# Redesigning a minibinder against a DUF2283 domain protein

The target is a DUF2283 domain-containing protein from Streptomycetaceae.

Target sequence: MRVHVAYERDGSIVALAEIEENPTGGVACRPLPGDGQTVAEADVPGEFTDLPLSQLLSSLRVSEGSEGVLLIAT

Starting design, a 73-residue minibinder: SRSRLISTATQEELDRPAVITLRILGRDFRFQIDLPGRYTVAFNLSALDDVTDEDIEVIDPPPGVEIELRLVN

Predicted complex (target, then binder):
Amino acid sequence: MRVHVAYERDGSIVALAEIEENPTGGVACRPLPGDGQTVAEADVPGEFTDLPLSQLLSSLRVSEGSEGVLLIAT
Amino acid sequence: SRSRLISTATQEELDRPAVITLRILGRDFRFQIDLPGRYTVAFNLSALDDVTDEDIEVIDPPPGVEIELRLVN
């Protein structure tokens, strides 16, 4: 499962929106960053994919690497 | 943290992209939509008390866009 994630500089997640794979390829909805925040695409770790988005917010944080953004367990 | 179901419906094509601003107990959360539809966006509200439908306000909605909100705990 891929998501749009908005996060603070310390890696705290502010908002999540699920990215639906669509044969037409449209991007339907994504959060916009507030001051000091960043928005990126990331994969939800496999052990968390059955959780509702609200639990993902509290269970994950952002780790920035040279190859992009990772969601990792808190 | 709490998930929120945000649903938008429109009979017209959006001027793309459309930006929706929600004000929840004095905090603004914004998201962009490209197509009419129903979307789920979760916001981190951990610093806020329990939120009800009455606590959510849509600020300056885009013209031609009808917004229907459904809250999910």

Every structure and every outcome below is computed, judged from predicted complexes and how well their interfaces score; nothing here has been measured.

1. What happens with tryptophan in place of Tyr39 and tyrosine in place of Phe43, both on the binder's strand 4, plus glutamate in place of the loop residue Ile59?

Result: The mutant ranks far better than the starting design and becomes the template, carrying all three changes. Tyr39 packs against the target's Ala28 and Cys29; Trp39 keeps both and adds the target's Glu20. Tyr43 still packs on the target's Ala15, as Phe43 did, and residue 59 has no steady contact before or after. Tryptophan's larger aromatic surface may help, but the three changes are not separated.

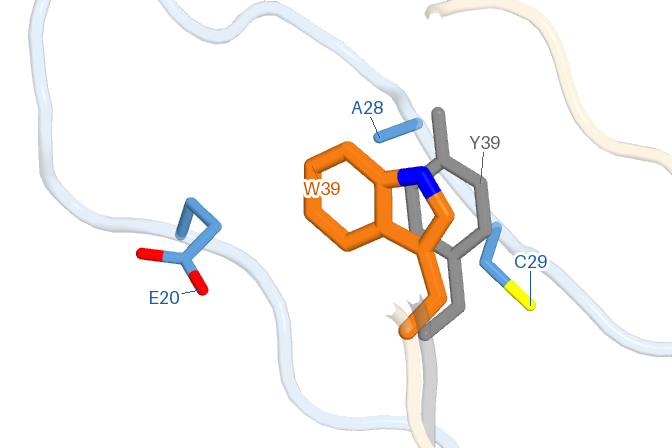
Tryptophan (orange) in place of the binder's Tyr39 (gray), with the target's Glu20, Ala28 and Cys29 in blue. These views use one predicted model apiece and draw its polar contacts as dashes; some don't hold up in repeat predictions, and the text doesn't count them.

2. Would charge swaps help: glutamate in place of Arg16, arginine in place of Trp39, and arginine in place of Asp49?

Result: This mutant is expected to hurt binding badly, so it is dropped and the template stays. Arg39 forms a salt bridge with the target's Glu20, and its side chain hydrogen-bonds to the backbone of the target's Val27. It still packs on Cys29 but gives up Ala28. Residues 16 and 49 touch nothing steadily in either version. The new polar contacts probably do not repay the lost aromatic surface, though the other two swaps could also contribute.

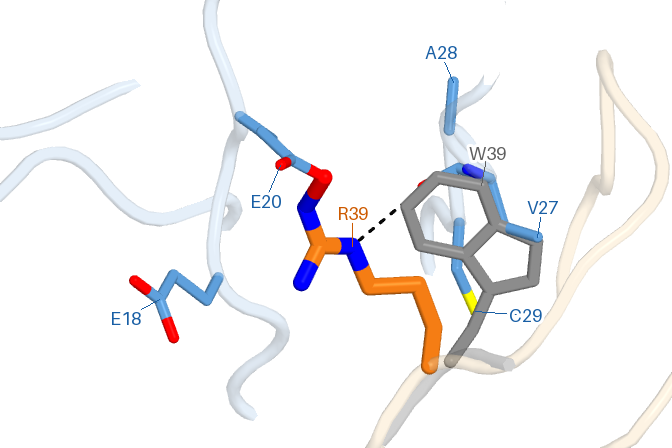
Arginine in place of the binder's Trp39, near the target's Glu18, Glu20, Val27, Ala28 and Cys29.

3. Can the binder take tyrosine in place of Leu35, in a loop, together with leucine in place of both Ala42 and Tyr43 on strand 4?

Result: Computed binding goes down sharply, and the template is kept. In the template, Leu35 packs on the target's Ala28, Ala42 pairs backbone to backbone with the target's Leu16 while resting on Leu53 and Leu57, and Tyr43 packs on Ala15. The mutant has no reliably predicted placement, so its new contacts cannot be read. Leucine is bulkier than alanine and may crowd position 42, but no single change can be blamed.

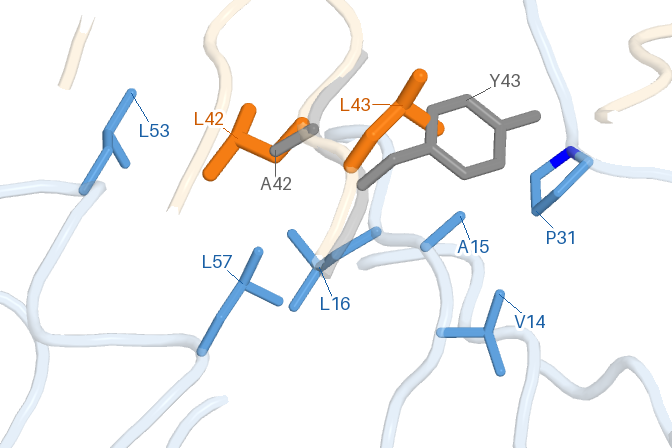
Leucines in place of the binder's Ala42 and Tyr43, with the target's Val14, Ala15, Leu16, Pro31, Leu53 and Leu57.

4. How does the template respond to lysine in place of Phe31 on strand 3, isoleucine in place of Leu35, and lysine in place of Val41 on strand 4?

Result: The mutant is far inferior by the score, and none of its changes is retained. Phe31 only grazes the target's Cys29, Arg30, Pro31 and Leu32, whereas Leu35 packs on Ala28 and Val41 on Ala17. The new side chains cannot be placed with confidence. Two lysines put charge where the template has hydrophobic side chains, a likely cost, but the isoleucine is not tested apart from them.

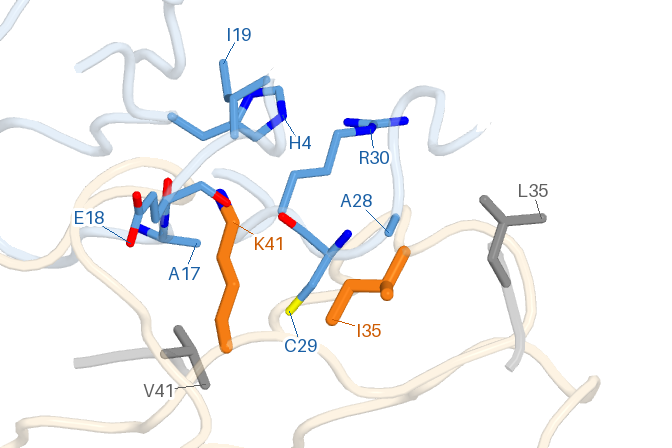
Isoleucine in place of the binder's Leu35 and lysine in place of Val41, laid onto the earlier design's pose near the target's Ala17, Glu18, Ala28 and Cys29.

5. What if three neighbors on strand 3 change at once, with methionine in place of Phe29, leucine in place of Arg30 and tyrosine in place of Phe31?

Result: It ranks far worse than the template, which remains in use. Phe29 packs on the target's Val14. Arg30 packs on the target's Leu32 and shares a backbone-to-backbone hydrogen bond with it, while Phe31 makes only light contacts. The prediction for the mutant is too uncertain to show which of these survive. The contacts therefore do not explain the drop or assign it to one residue.

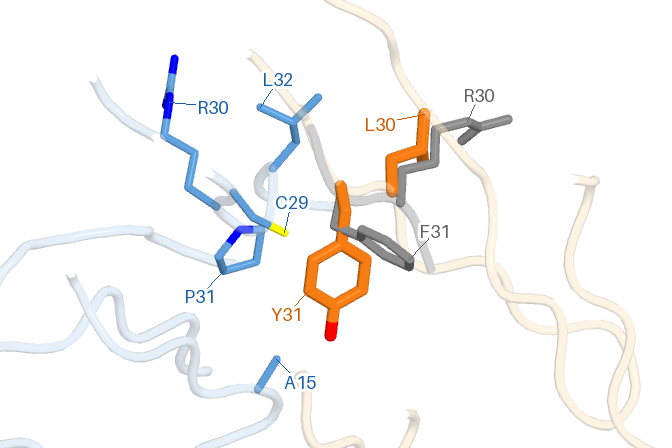
Leucine in place of the binder's Arg30 and tyrosine in place of Phe31, with the target's Ala15, Cys29, Arg30, Pro31 and Leu32.

6. Is there room for arginine in place of Val19 on strand 2, valine in place of Leu35, and glycine in place of Val72 on strand 6?

Result: A large predicted loss follows, and the template is unchanged. Val19 packs on the target's Leu32, Leu35 on Ala28, and Val72 on Ser54 and Leu57. No trustworthy pose emerges for the replacements. Arginine brings charge to a hydrophobic contact, while valine and glycine both offer less side chain than the residues they replace. Any of these could matter, and the mutant does not separate them.

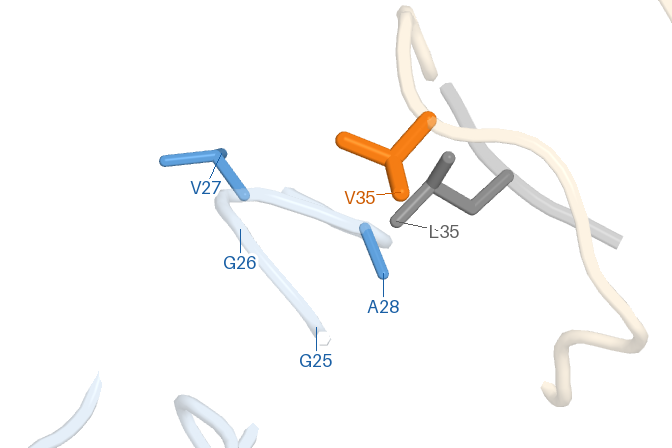
Valine in place of the binder's Leu35, laid onto the earlier design's pose beside the target's Gly25, Gly26, Val27 and Ala28.

7. What do glycine in place of Gln32, histidine in place of Trp39 and arginine in place of Asn44 do together?

Result: The mutant is expected to bind far less well, and the template holds its place. Gly32 keeps its backbone hydrogen bond with the target's Arg30 but loses the side-chain packing on Arg30 and Leu32. His39 keeps Ala28 and Cys29 but loses Glu20. Arg44 retains its backbone bond with Val14 and its packing on Val14 and Leu57, and its side chain adds hydrogen bonds to the backbone of Ile13 and Leu57. Those gains do not rescue the mutant, perhaps because side-chain surface is lost at 32 and 39.

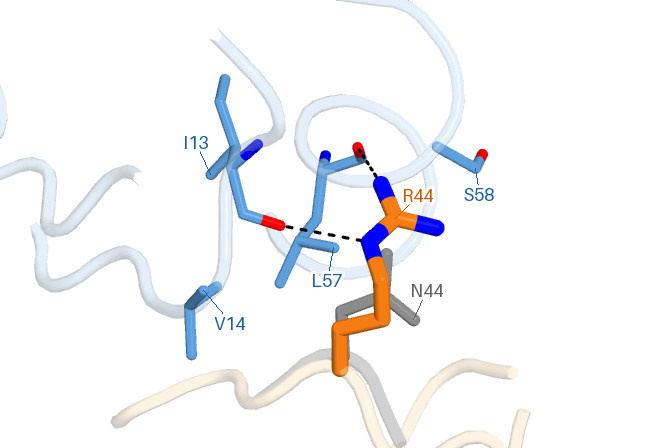
Arginine in place of the binder's Asn44, with the target's Ile13, Val14, Leu57 and Ser58.

8. Does aspartate in place of Ala47, in a loop, and of Glu68, on strand 6, make a difference?

Result: The mutant ranks about level with the template, so the template is not replaced. Neither position touches the target steadily before or after, which fits the near-tie. Elsewhere, Phe29 loses its packing on the target's Val14 and Val41 its packing on Ala17, with no clear penalty in the ranking.

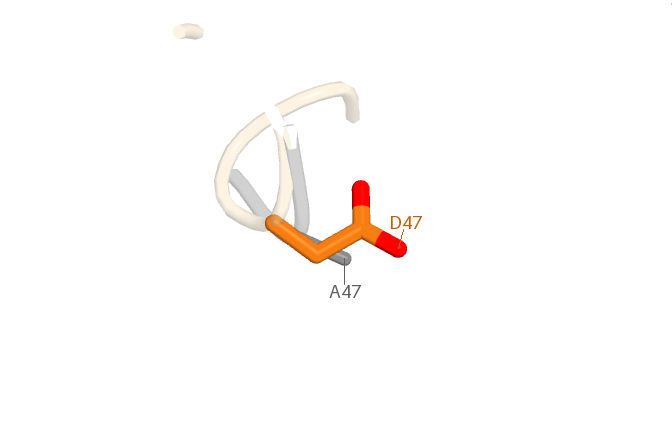
Aspartate in place of the binder's Ala47, with no target residue close enough to be drawn.

9. Can strand 3 accept lysine in place of Arg30 and methionine in place of Gln32?

Result: Computed binding barely moves, and the template stays. Lys30 keeps both the backbone bond and the packing with the target's Leu32. Met32 likewise keeps its backbone bond with the target's Arg30 and its packing on Arg30 and Leu32. The side chain of Asp34 gains hydrogen bonds to the backbone of Val27 and Ala28, without a clear benefit. Lysine preserves arginine's positive charge, which may be why that swap is tolerated.

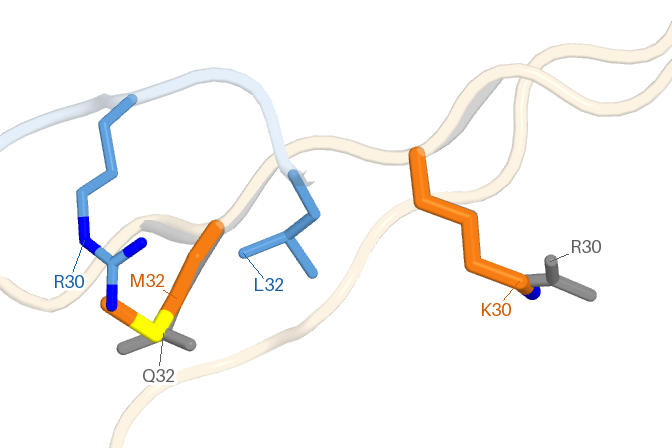
Lysine in place of the binder's Arg30 and methionine in place of Gln32, beside the target's Arg30 and Leu32.

10. What follows from proline in place of Asp34, at the loop after strand 3, and glycine in place of Ala42?

Result: By the score this mutant is far inferior, and it is set aside. Asp34 packs on the target's Val27 and shares a backbone hydrogen bond with Ala28; Ala42 has its own backbone bond with Leu16 and packs on Leu53 and Leu57. The mutant's contacts cannot be read with confidence. Proline has less capacity for backbone hydrogen bonding and glycine has no side chain to pack, so either change could plausibly be costly.

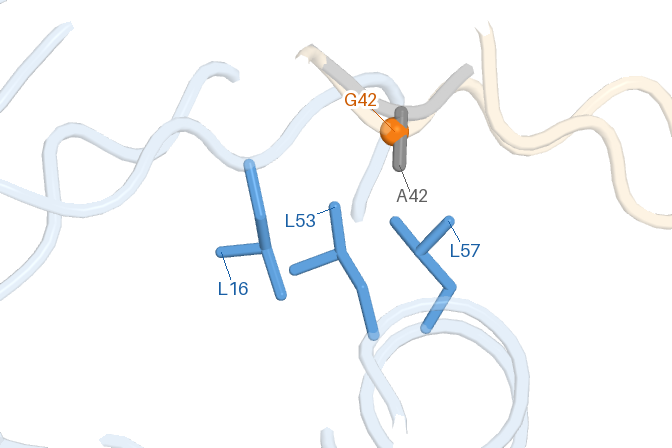
Glycine in place of the binder's Ala42, with the target's Leu16, Leu53 and Leu57.

11. On strand 4, how do isoleucine in place of Trp39 and tyrosine in place of Thr40 fare?

Result: The pair is expected to hurt binding severely, leaving the template as it was. Ile39 keeps the target's Cys29 but loses Glu20 and Ala28. Tyr40 gives up Thr40's packing on Leu53 and only brushes Ala17. Asp34 and Val72 also lose packing on the target, while Phe31 gains some on Cys29. Isoleucine is hydrophobic but smaller than tryptophan and not aromatic, which may explain part of the drop.

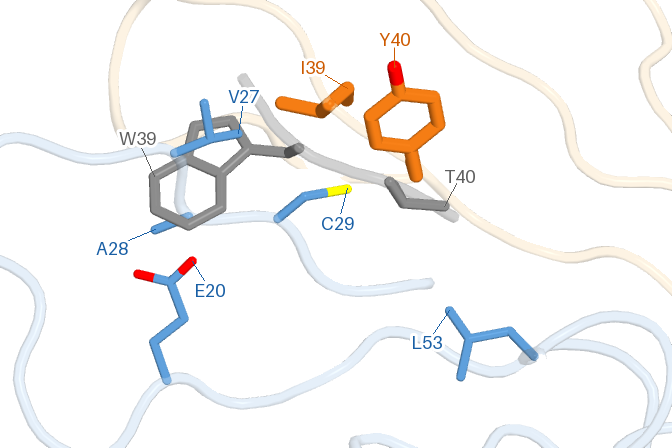
Isoleucine in place of the binder's Trp39 and tyrosine in place of Thr40, near the target's Glu20, Val27, Ala28, Cys29 and Leu53.

12. Could longer or larger side chains work, with glutamate in place of Asp34 and tryptophan in place of Ala42?

Result: Again the ranking falls far below the template, which is retained. The starting contacts are Asp34's with the target's Val27 and Ala28, and Ala42's with Leu16, Leu53 and Leu57. Neither replacement has a dependable predicted position. Tryptophan is much larger than alanine and may not fit beside those leucines, but the glutamate is not ruled out as a cause.

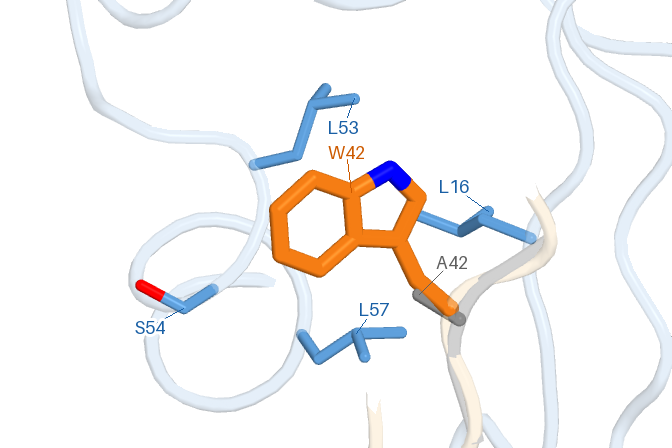
Tryptophan in place of the binder's Ala42, with the target's Leu16, Leu53, Ser54 and Leu57.

13. What about arginine in place of Phe29, valine in place of Gln32 and valine in place of Asn44?

Result: Predicted binding suffers heavily, and the template goes on unaltered. It has Phe29 packed on the target's Val14, Gln32 bonded through its backbone to Arg30 and packed on Arg30 and Leu32, and Asn44 paired with Val14 and packed on Val14 and Leu57. The mutant's pose is unreliable. Charged arginine is a poor substitute for phenylalanine against a valine, a possible reason that leaves both valines untested on their own.

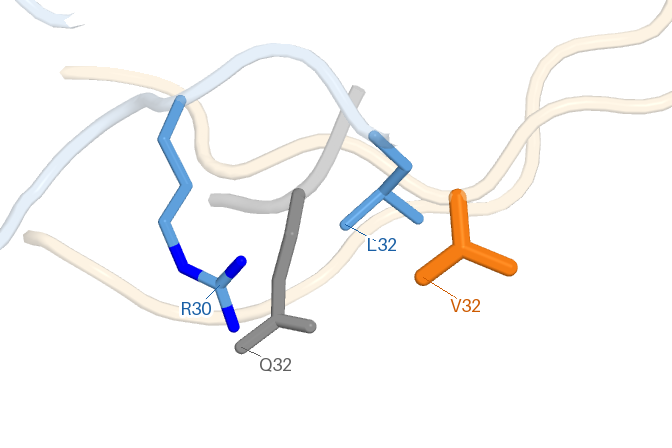
Valine in place of the binder's Gln32, laid onto the earlier design's pose beside the target's Arg30 and Leu32.

14. Does tyrosine in place of Leu35 do better when paired with methionine in place of Asn44?

Result: No, the mutant ranks far worse, and the template carries on. Leu35's packing on the target's Ala28 and Asn44's backbone bond and packing with Val14, along with its packing on Leu57, can no longer be confirmed. Tyrosine is bulkier and more polar than leucine, which may count against it, but methionine could be equally responsible.

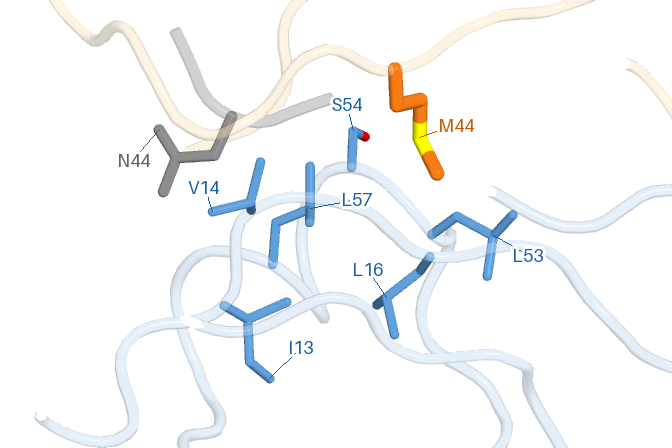
Methionine in place of the binder's Asn44, laid onto the earlier design's pose near the target's Ile13, Val14, Leu16, Leu53, Ser54 and Leu57.

15. How much side chain can be trimmed, using leucine in place of Phe29, glycine in place of Asp34 and alanine in place of Val72?

Result: The trimmed mutant is far inferior to the template and is not adopted. Leu29 loses steady contact with the target's Val14. Gly34 has backbone hydrogen bonds with both Val27 and Ala28 but no longer packs on Val27, and Ala72 keeps Ser54 while losing Leu57. Leu35 gains packing on Asn22. The likely cost is lost side-chain surface, shared among the changes in unknown proportion.

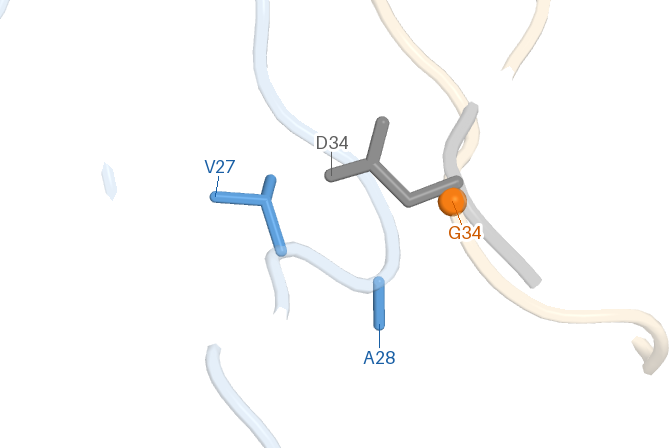
Glycine in place of the binder's Asp34, with the target's Val27 and Ala28.

16. Are leucine in place of Arg30, valine in place of Ile33 and histidine in place of Tyr43 acceptable substitutes?

Result: Computed binding drops steeply, so the template survives. Leu30 keeps the backbone bond and packing with the target's Leu32, and Val33 still packs on Cys29. His43, however, merely skims Val14, Ala15 and Leu57, where Tyr43 packs on Ala15. Histidine's smaller, more polar ring may be part of the problem, but the preserved contacts at 30 and 33 do not prove those changes harmless.

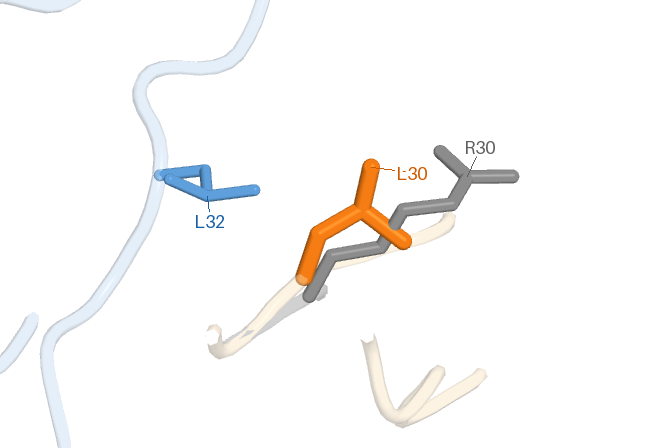
Leucine in place of the binder's Arg30, beside the target's Leu32.

17. What comes of methionine in place of Gln32 combined with valine in place of Asp34?

Result: This mutant is superior to the template by a wide margin and replaces it, with both changes carried forward. Met32 keeps its backbone bond with the target's Arg30 and its packing on Leu32, though not on Arg30. Val34 keeps the backbone bond with Ala28 and now packs on Ala28 instead of Val27. Arg4 gains packing on Ser54 and Leu57, while Thr40, Val41 and Val72 each lose a contact. An uncharged, hydrophobic side chain at 34 may suit Ala28 better, but the pair is not separated.

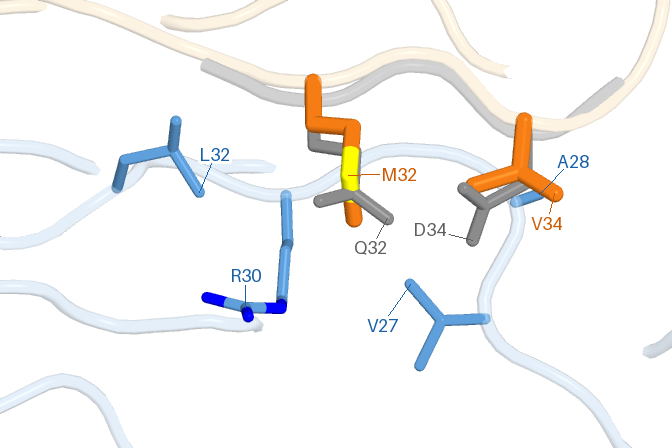
Methionine in place of the binder's Gln32 and valine in place of Asp34, with the target's Val27, Ala28, Arg30 and Leu32.

The overall best is this last mutant, which differs from the starting design by Met32, Val34, Trp39, Tyr43 and Glu59 and ranks far better than it.

Final design: SRSRLISTATQEELDRPAVITLRILGRDFRFMIVLPGRWTVAYNLSALDDVTDEDIEVEDPPPGVEIELRLVN

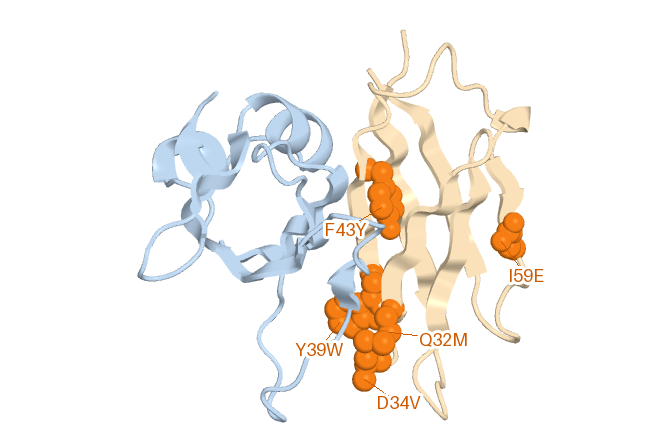
The whole final complex, target in pale blue and binder in pale orange, with the side chains that differ from the start shown as orange spheres.

What does this target want from a binder? The predictions favor two strands that pair with it through their backbones: Arg30, Met32 and Val34 along one edge, Ala42 and Asn44 along the other. Backbone pairing alone is not enough, since mutants that keep much of it still rank far worse.

Position 39 favors a large aromatic side chain against the target's Ala28 and Cys29. Tryptophan is in both improved designs, while arginine, histidine and isoleucine all appear in mutants that fall far behind. At 34, valine is the only replacement found in an improved design; proline, glutamate and glycine all sit in poor ones. Methionine at 32 is tolerated in one pairing and part of a clear gain in another, whereas glycine and valine there come with large losses.

Small Ala42 looks worth keeping beside the target's Leu53 and Leu57, as glycine, leucine and tryptophan all accompany steep drops. The same caution covers Phe29, Leu35, Tyr43 and Asn44, where no replacement tried on the template has ranked well. Position 30 seems to accept lysine, but leucine appears only in mutants that rank far worse, so a positive charge is the safer choice.

Most changes were tested in company, so these are leanings, not isolated effects. The predictions favor avoiding charge at the hydrophobic contacts, trimming at 72, and trading aromatic surface at 39 for new polar bonds.